# Reading a minibinder's interface with ClpS

The target is the bacterial ATP-dependent Clp protease adapter protein ClpS, which delivers proteins to the ClpAP protease. The binder is a 64-residue minibinder.

Target sequence: MHGSKQLSQHDWDSDSDVVTEKKTRLKKPRLFKVIFHNDNYTTMEFVVQILEQVFHKSPAESAQIMLRVHNHGSGVAGIYPREVAETKLETTIALARREGHPLMVTMEPE

Starting binder: QFRPFSDEDMEKLFRKIFEEAKEKVKESPEDKEKFLEIFRELIKIFKIYSEFAEILAKKKKKLQ

Predicted structure:
């Protein structure tokens, strides 16, 4: 029942504990969900287009996310480190307003 | 609720989805994990189509 012996624990016992905690605290960036919210004026086509072009979702996944927002009120467009999430949020809002869509986009920690 | 696709835009979307699925099949004919992925994509497409079919049915009801 002790299969962990084959994991080369000899090399990683004390160093991996200390290094893992350091790396986790120092190198684990906080991830943020970018969330689209439903409204009565934005078109389905625009939402799918943004998910493909800005969030780089496949056509099938873009349609699925759009339908989730449409049917449930909100949906996650993607999950990214803070600065990337902010950039995608700002780009989406700018494109939406340019096309006359009131699409509401927020972000929150994962 | 978002404003729905026109019939034309919906057909364009499904055409993109089908073409992407076809390319995945061609790329890895021997890959069994790829085969299962194709099945998962077909299920997703069916769910998307079912939801759009409901929206279209409501639209036709209003026109009649």
């Amino acid at each position: 029942m002790h299969g962990s012996k084959q994991l080369s624990q000899h090399d990683w016992d004390s160093d991996s504990d200390v290094v893992t905690e350091k790396k986790t605290r120092l190198k684990k960036p906080r991830l943020f969900k970018v969330i689209f919210h439903n409204d009565n004026y934005t078109t389905m086509e625009f939402v799918v287009q943004i998910l493909e072009q800005v969030f780089h979702k496949s056509p099938a996944e873009s349609a699925q996310i759009m339908l989730r927002v449409h049917n449930h009120g909100s949906g996650v467009a993607g999950i990214y480190p803070r600065e990337v999430a902010e950039t995608k949020l700002e780009t989406t809002i700018a494109l939406a307003r340019r096309e006359g869509h009131p699409l509401m986009v927020t972000m929150e920690p994962e | 609720q978002f404003r729905p696709f026109s019939d034309e835009d919906m057909e364009k979307l499904f055409r993109k989805i089908f073409e992407e699925a076809k390319e995945k099949v061609k790329e890895s004919p021997e890959d069994k994990e790829k085969f299962l992925e194709i099945f998962r994509e077909l299920i997703k497409i069916f769910k998307i189509y079912s939801e759009f079919a409901e929206i279209l049915a409501k639209k036709k009801k209003k026109l009649q």

The site includes a polar target loop, N38 to T43, beside a hollow lined by M44, V47, M66, V69 and H70. The binder's N-terminal tail lies here, while its helices cover the target's surface from S58 to L67.

All structures and binding effects are computational judgments of a modelled interface, not measurements. Each step changes binder residues in the working design, the best one so far.

## Step 1: F5Y + I48V

F5, in the tail, rests on target M44, E45 and V48, and I48, in helix 3, on target A60, A63, Q64 and L67. What follows from adding a hydroxyl to one and shortening the other?

Result: The pair is predicted to diminish binding, and no reliable placement emerges. Either change could disturb a largely nonpolar contact.

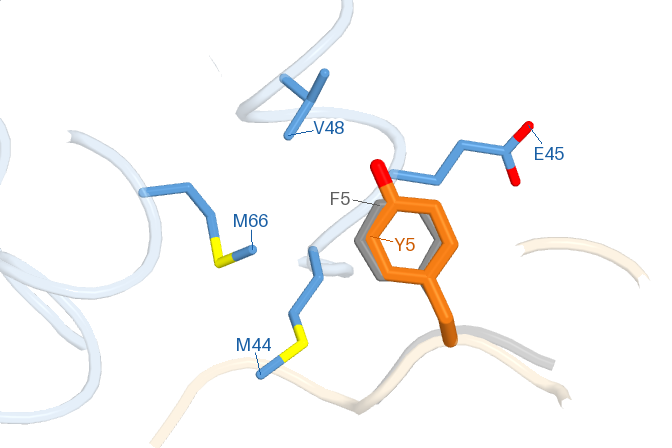
Binder change F5Y near target M44, E45, V48 and M66, with the old side chain gray, the new one orange and target residues blue. These views use one predicted model apiece and draw its polar contacts as dashes; only those that persist from model to model count as bonds in the text.

## Step 2: Q1G

Q1 touches target H70 and hydrogen-bonds through its backbone to D39 and N40. What happens without its side chain?

Result: Predicted binding is greatly improved, and Q1G is carried forward. G1 keeps only the N40 bond, but binder F5 reaches target M66 and binder E20 gains packing and a hydrogen bond with A60. Binder I48 leaves A60, A63 and Q64. A small, flexible first residue may let the whole binder settle differently.

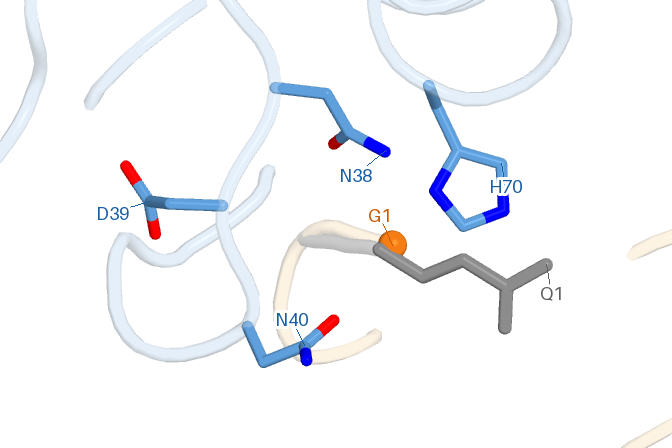
Q1G beside target N38, D39, N40 and H70.

## Step 3: I17T + L42A

I17, in helix 1, covers target P59 and A60; L42, in helix 2, meets target L67. Can smaller residues fill these roles?

Result: The variant scores far below the working design and has no dependable pose. Both changes remove hydrophobic surface, which may weaken the interface or the binder's own core.

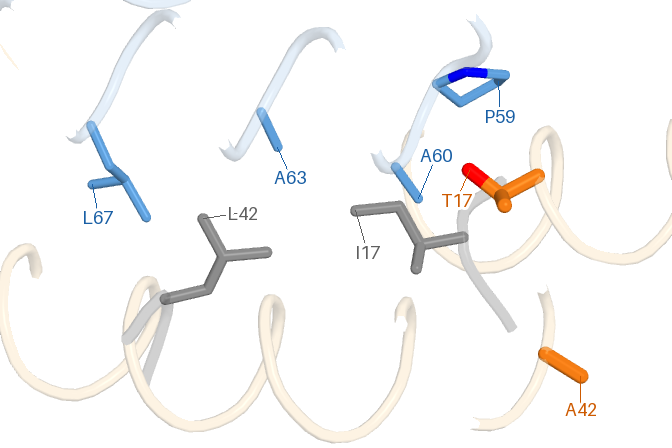
I17T + L42A with target P59, A60, A63 and L67.

## Step 4: F5V + L13Y + I17T + E41D

F5 lies against target M44, E45 and M66, while L13 grazes V48, P59 and A63. I17 covers target P59 and A60, and E41 touches L67. How does reshaping all four fare?

Result: The calculation strongly disfavors it and leaves the binder's position uncertain. Lost bulk at binder positions 5 and 17 is one possible cause.

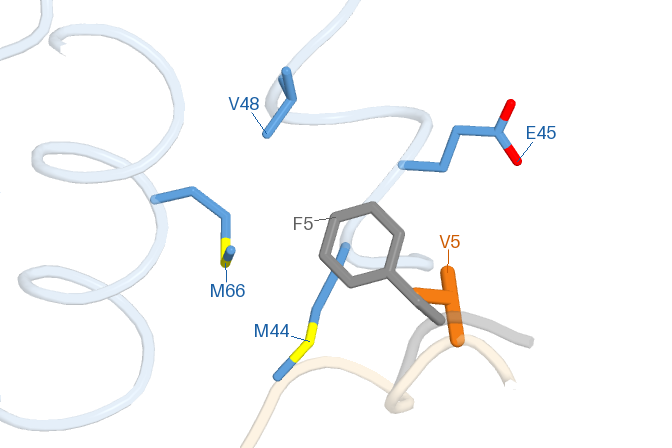
F5V among target M44, E45, V48 and M66.

## Step 5: R3W + P4E + K16T + E20L

R3 lies along target Y41 and T43, with backbone bonds to T42 and M44, which P4 brushes. K16 touches target P59 and forms a salt bridge with E52; E20 hydrogen-bonds to target S58 and the A60 backbone. What does exchanging these side chains do?

Result: This version is predicted to bind far worse, with no trustworthy pose. Leucine cannot make E20's hydrogen bonds, though any of the changes may contribute.

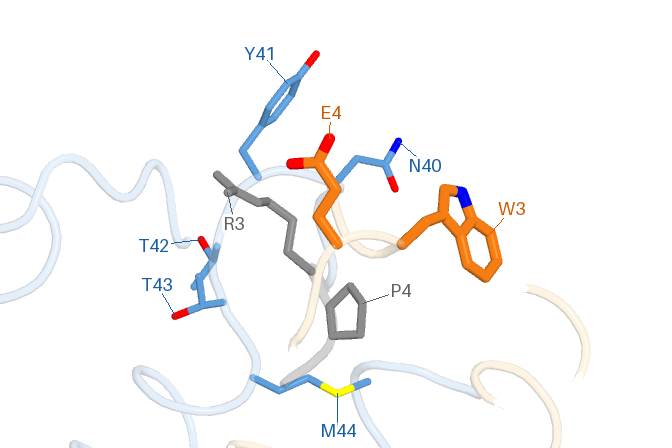
R3W + P4E, overlaid on the working design's pose, with target N40, Y41, T42, T43 and M44.

## Step 6: R3Q

R3's side chain runs along target Y41 and T43. Can neutral glutamine stand in?

Result: Predicted binding is reduced. Q3 keeps that packing and the backbone bonds, and even adds a hydrogen bond to the backbone of target N40. Farther away, binder I48 and F52 gain contacts, but E20 loses its hold on target S58 and A60. That distant loss may outweigh the gains.

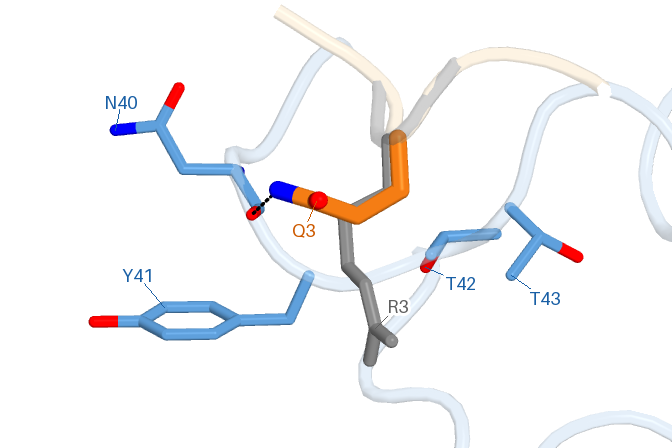
R3Q alongside target N40, Y41, T42 and T43.

## Step 7: F2L + D9Q

F2 fills the target's hollow, also touching N38, D39, T42 and L103. D9, in helix 1, sits close to the like-charged target E45. What comes of a smaller hydrophobic residue and a neutral amide?

Result: Together they are predicted to boost binding greatly, and both join the working design. L2 retains the backbone bonds to target N38, D39 and H70 and packs against T42, M44, V47, M66, V69 and H70. Q9 still touches E45, without the repulsion. An easier fit, charge relief or both could explain the gain.

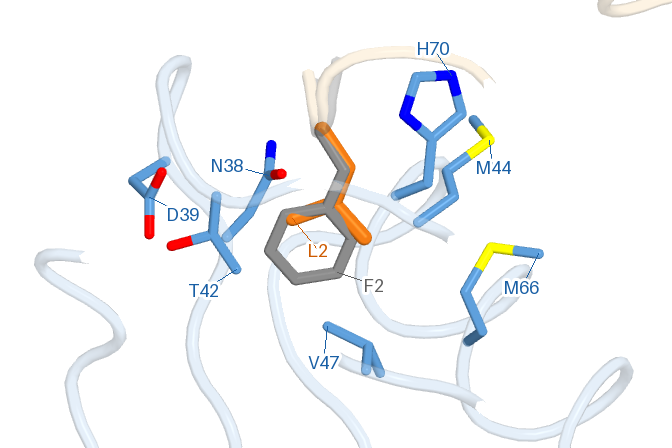
F2L amid target N38, D39, T42, M44, V47, M66 and H70.

## Step 8: P4L + F5L + I17M + E20A

P4 brushes target M44, and F5 covers M44, E45 and M66. I17 meets target P59 and A60, while E20 bonds to S58 and A60. How do nonpolar replacements compare?

Result: They score far below the working design, giving no convincing placement. Losing proline's rigidity, the aromatic ring or E20's bonds could each matter.

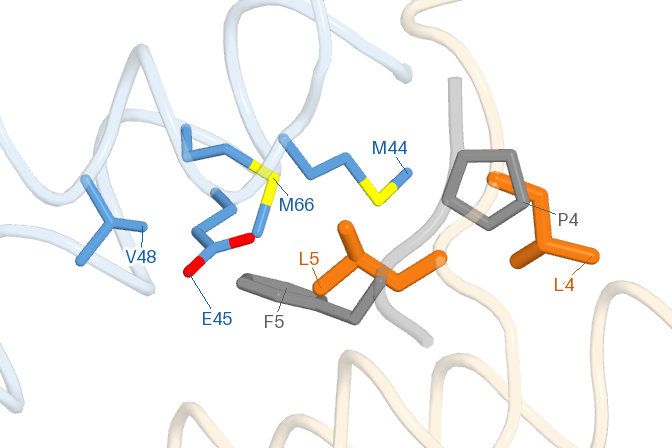
F5L + P4L near target M44, E45, V48 and M66.

## Step 9: Q9A

Q9 rests against target E45. Is a methyl group enough here?

Result: Alanine is predicted to diminish binding sharply. A9 still touches E45, and binder E20 stops packing against target A60. These small differences do not explain so large a drop, but neutrality alone appears insufficient at position 9.

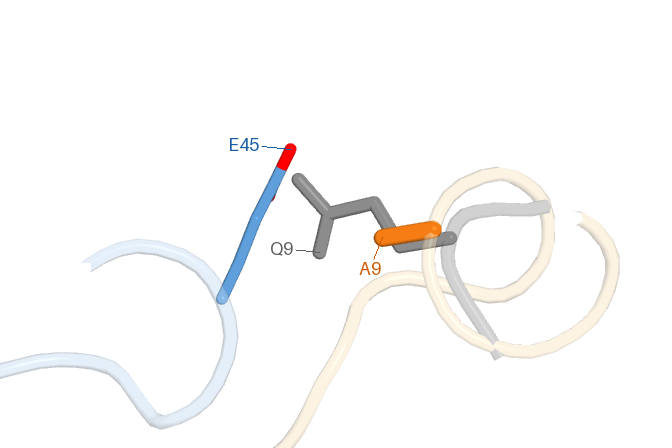
Q9A next to target E45.

## Step 10: F5H + F35L + I38T + I45A

F5 contacts target M44, E45 and M66. In helix 2, F35 meets target A60, I38 meets A60 and Q64, and I45 meets M44 and L67. What if all become smaller or more polar?

Result: Predicted binding is greatly reduced. H5 touches target T43 instead of its former partners, the three altered helix residues lose steady contact, and binder E20 loses its hydrogen bonds. The loss of so much hydrophobic packing probably contributes.

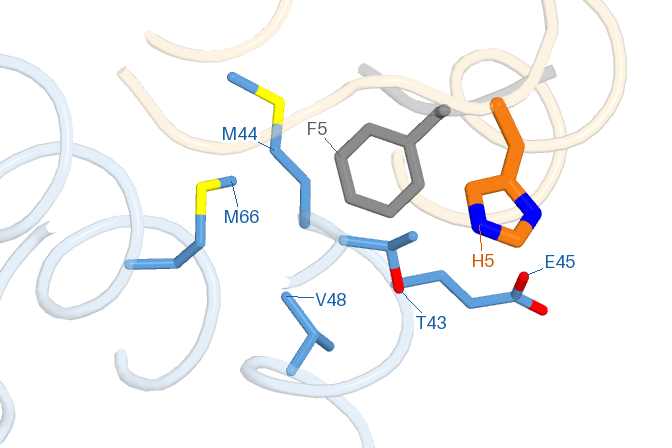
F5H with target T43, M44, E45, V48 and M66.

## Step 11: F5L + K26N

F5's ring spans target M44, E45 and M66, whereas K26, in helix 1, has no lasting target contact. What do leucine and asparagine do in their places?

Result: The pair is strongly disfavored by the calculation. L5 keeps M44 and E45 but misses M66, and N26 stays off the interface. Leucine's shorter reach is the likelier cause, although asparagine could also destabilize the helix.

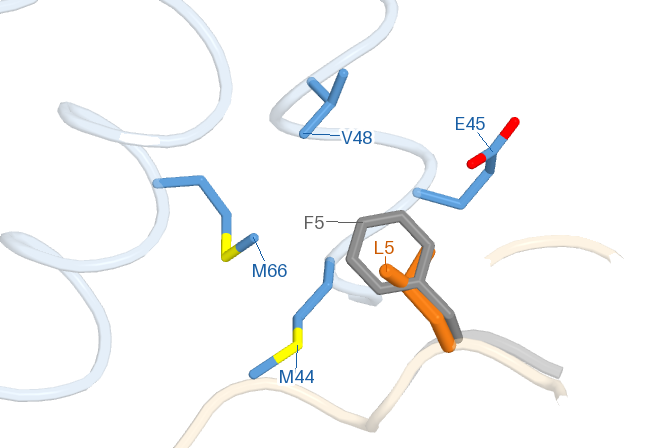
F5L facing target M44, E45, V48 and M66.

## Step 12: L2P + R3F + K16R + E20D

L2 occupies the hollow, and R3 follows target N40 to T43, both making backbone bonds. K16 pairs with target E52, and E20 bonds to S58 and A60. How do two new rings and two charge-preserving swaps fare?

Result: The variant is predicted to bind much worse and cannot be placed with confidence. Proline lacks a backbone NH and may disrupt the tail's bonding, while aspartate may be too short for E20's role.

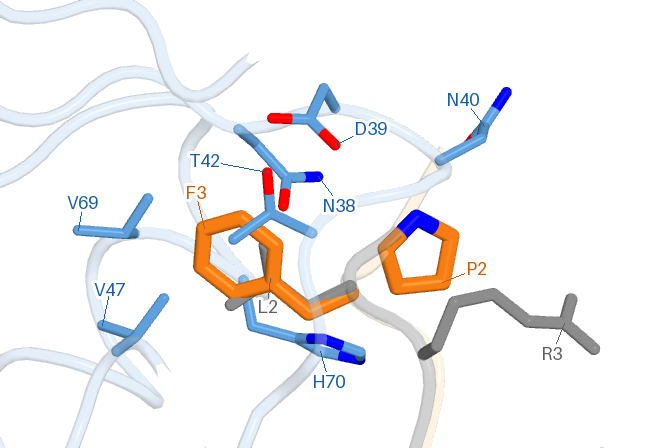
R3F + L2P beside target N38, D39, N40, T42, V47, V69 and H70.

## Step 13: K12R + K16A + I38L + F46H

K16 touches target P59 and forms the E52 salt bridge, and I38 meets target A60 and Q64. Neither K12, in helix 1, nor F46, in a loop, contacts the target steadily. What is the combined effect?

Result: Predicted binding is improved, and all four changes are kept. R12 grazes target E45, A16 retains P59 without the salt bridge, L38 adds A63, and H46 stays clear. Binder F5 also reaches target V48. The added packing may help, but no single change can be credited.

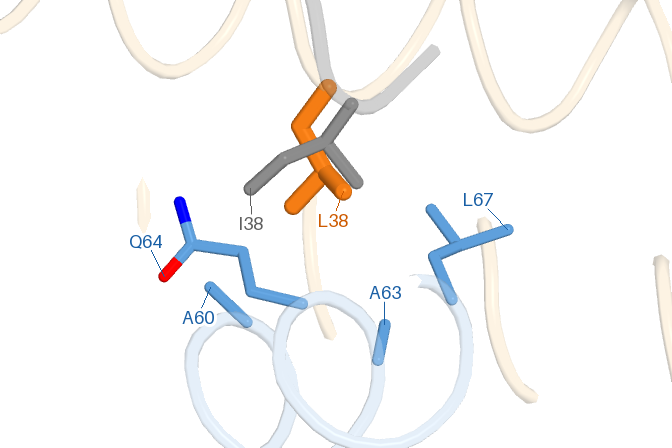
I38L against target A60, A63, Q64 and L67.

## Step 14: D31K + L38I

D31, in helix 2, makes no steady target contact; L38 covers target A60, A63 and Q64. What does a charge reversal plus a return to isoleucine do?

Result: Predicted binding is essentially unchanged, so the working design stands. K31 remains off the interface, I38 lets go of A63, and binder E41 touches target L67. Unless the changes offset each other, either isomer seems to suit position 38.

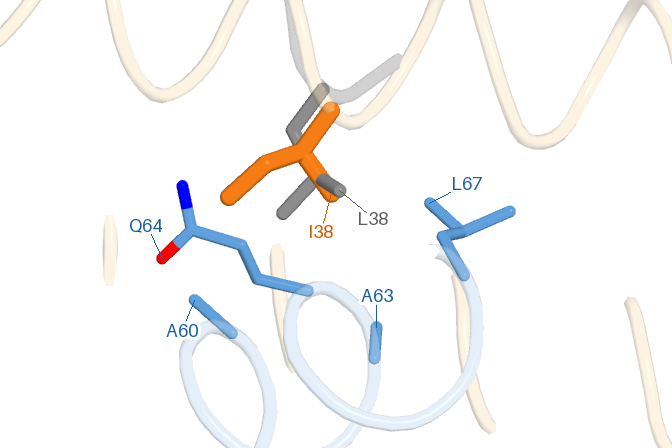
L38I with target A60, A63, Q64 and L67.

## Step 15: R3I + Q9R + I17V + L42M

R3 tracks target N40 to T43, and Q9 touches E45. I17 covers target P59 and A60, and L42 meets L67. What happens with a positive charge facing E45 and three aliphatic replacements?

Result: The variant scores below the working design. R9 forms a salt bridge with E45, and I3 and V17 keep their partners, but M42 only skims target A63 and L67. Looser packing there may cost more than an exposed salt bridge returns.

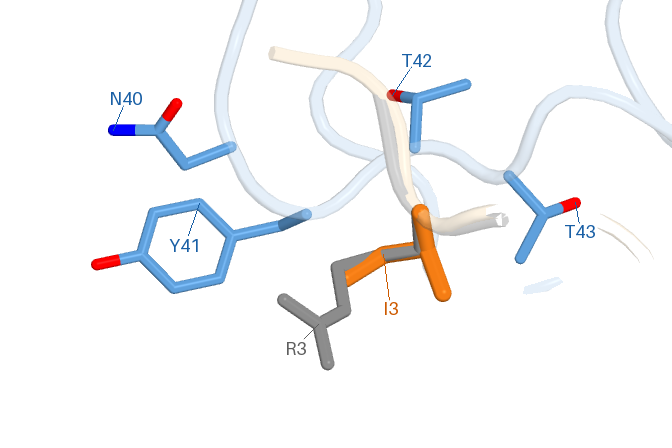
R3I along target N40, Y41, T42 and T43.

## Step 16: L2A + F5Q + F35M + L38K

L2 fills the hollow, and F5 covers target M44, E45, V48 and M66. F35 and L38 share target A60, with L38 also touching A63 and Q64. How does the site respond to less hydrophobic side chains?

Result: Predicted binding is greatly reduced, and the pose is unresolved. Alanine would leave the hollow mostly empty, and glutamine and lysine probably match their nonpolar partners poorly.

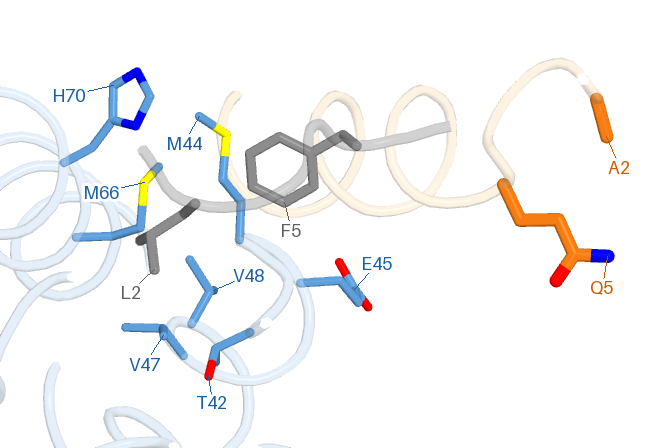
L2A + F5Q, superimposed on the working design's pose, with target T42, M44, E45, V47, V48, M66 and H70.

## Step 17: L2M + P4E + L42E + I45F

L2 sits in the hollow, and P4 brushes target M44. L42 and I45 both meet target L67, with I45 also touching M44. What follows from two acids and two reshaped hydrophobic residues?

Result: The combination scores far below the working design, without a credible pose. Glutamate beside target L67 is a plausible liability, though the causes cannot be separated.

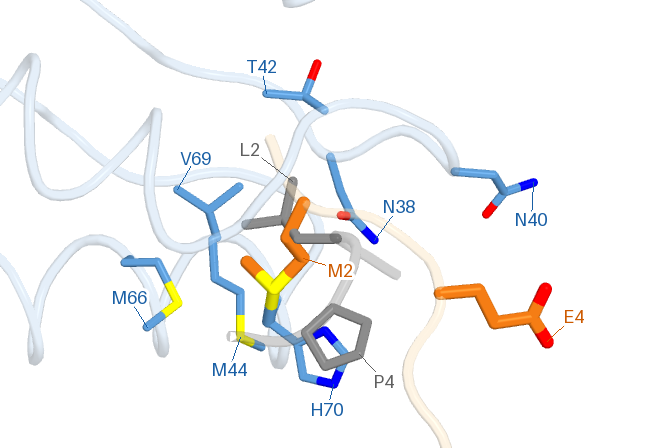
L2M + P4E near target N38, N40, T42, M44, M66, V69 and H70.

## The final design

The best design comes from step 13 and carries Q1G + F2L + D9Q + K12R + K16A + I38L + F46H. It is predicted to bind far better than the start, with a confidently modelled interface.

Final binder: GLRPFSDEQMERLFRAIFEEAKEKVKESPEDKEKFLELFRELIKIHKIYSEFAEILAKKKKKLQ

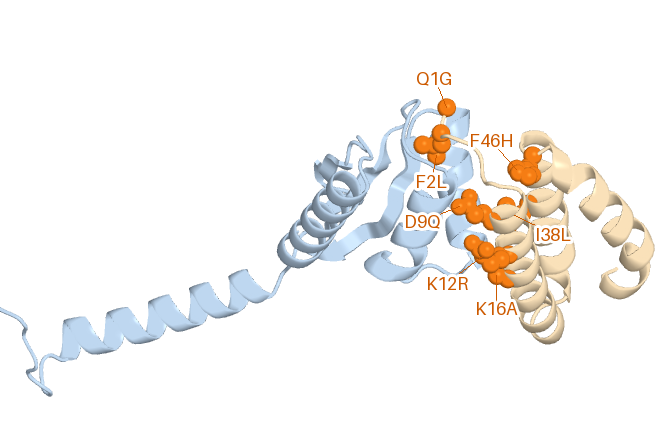
The final complex, with the target pale blue, the binder pale orange and side chains that differ from the start as orange spheres.

## What ClpS wants from a binder

The predictions favor a tail whose backbone hydrogen-bonds along the target's N38 to M44 stretch. Glycine is preferred to glutamine at binder position 1, leucine suits the hollow at 2, and arginine is preferred to glutamine at 3. Phenylalanine at 5 covers target M44, V48 and M66; every variant replacing it scores lower, though each carries other changes.

On the binder's helices, the predictions favor glutamine at 9 beside target E45 and glutamate at 20 bonding to S58 and A60. Hydrophobic I17, F35, leucine or isoleucine at 38, L42 and I45 cover the target from P59 to L67, although their support comes from combined changes.

The calculations argue against alanine at 9 and, less directly, against an acid facing target E45 or shrinking the hydrophobic contacts or making them polar. An extra hydrogen bond or salt bridge does not by itself ensure better predicted binding.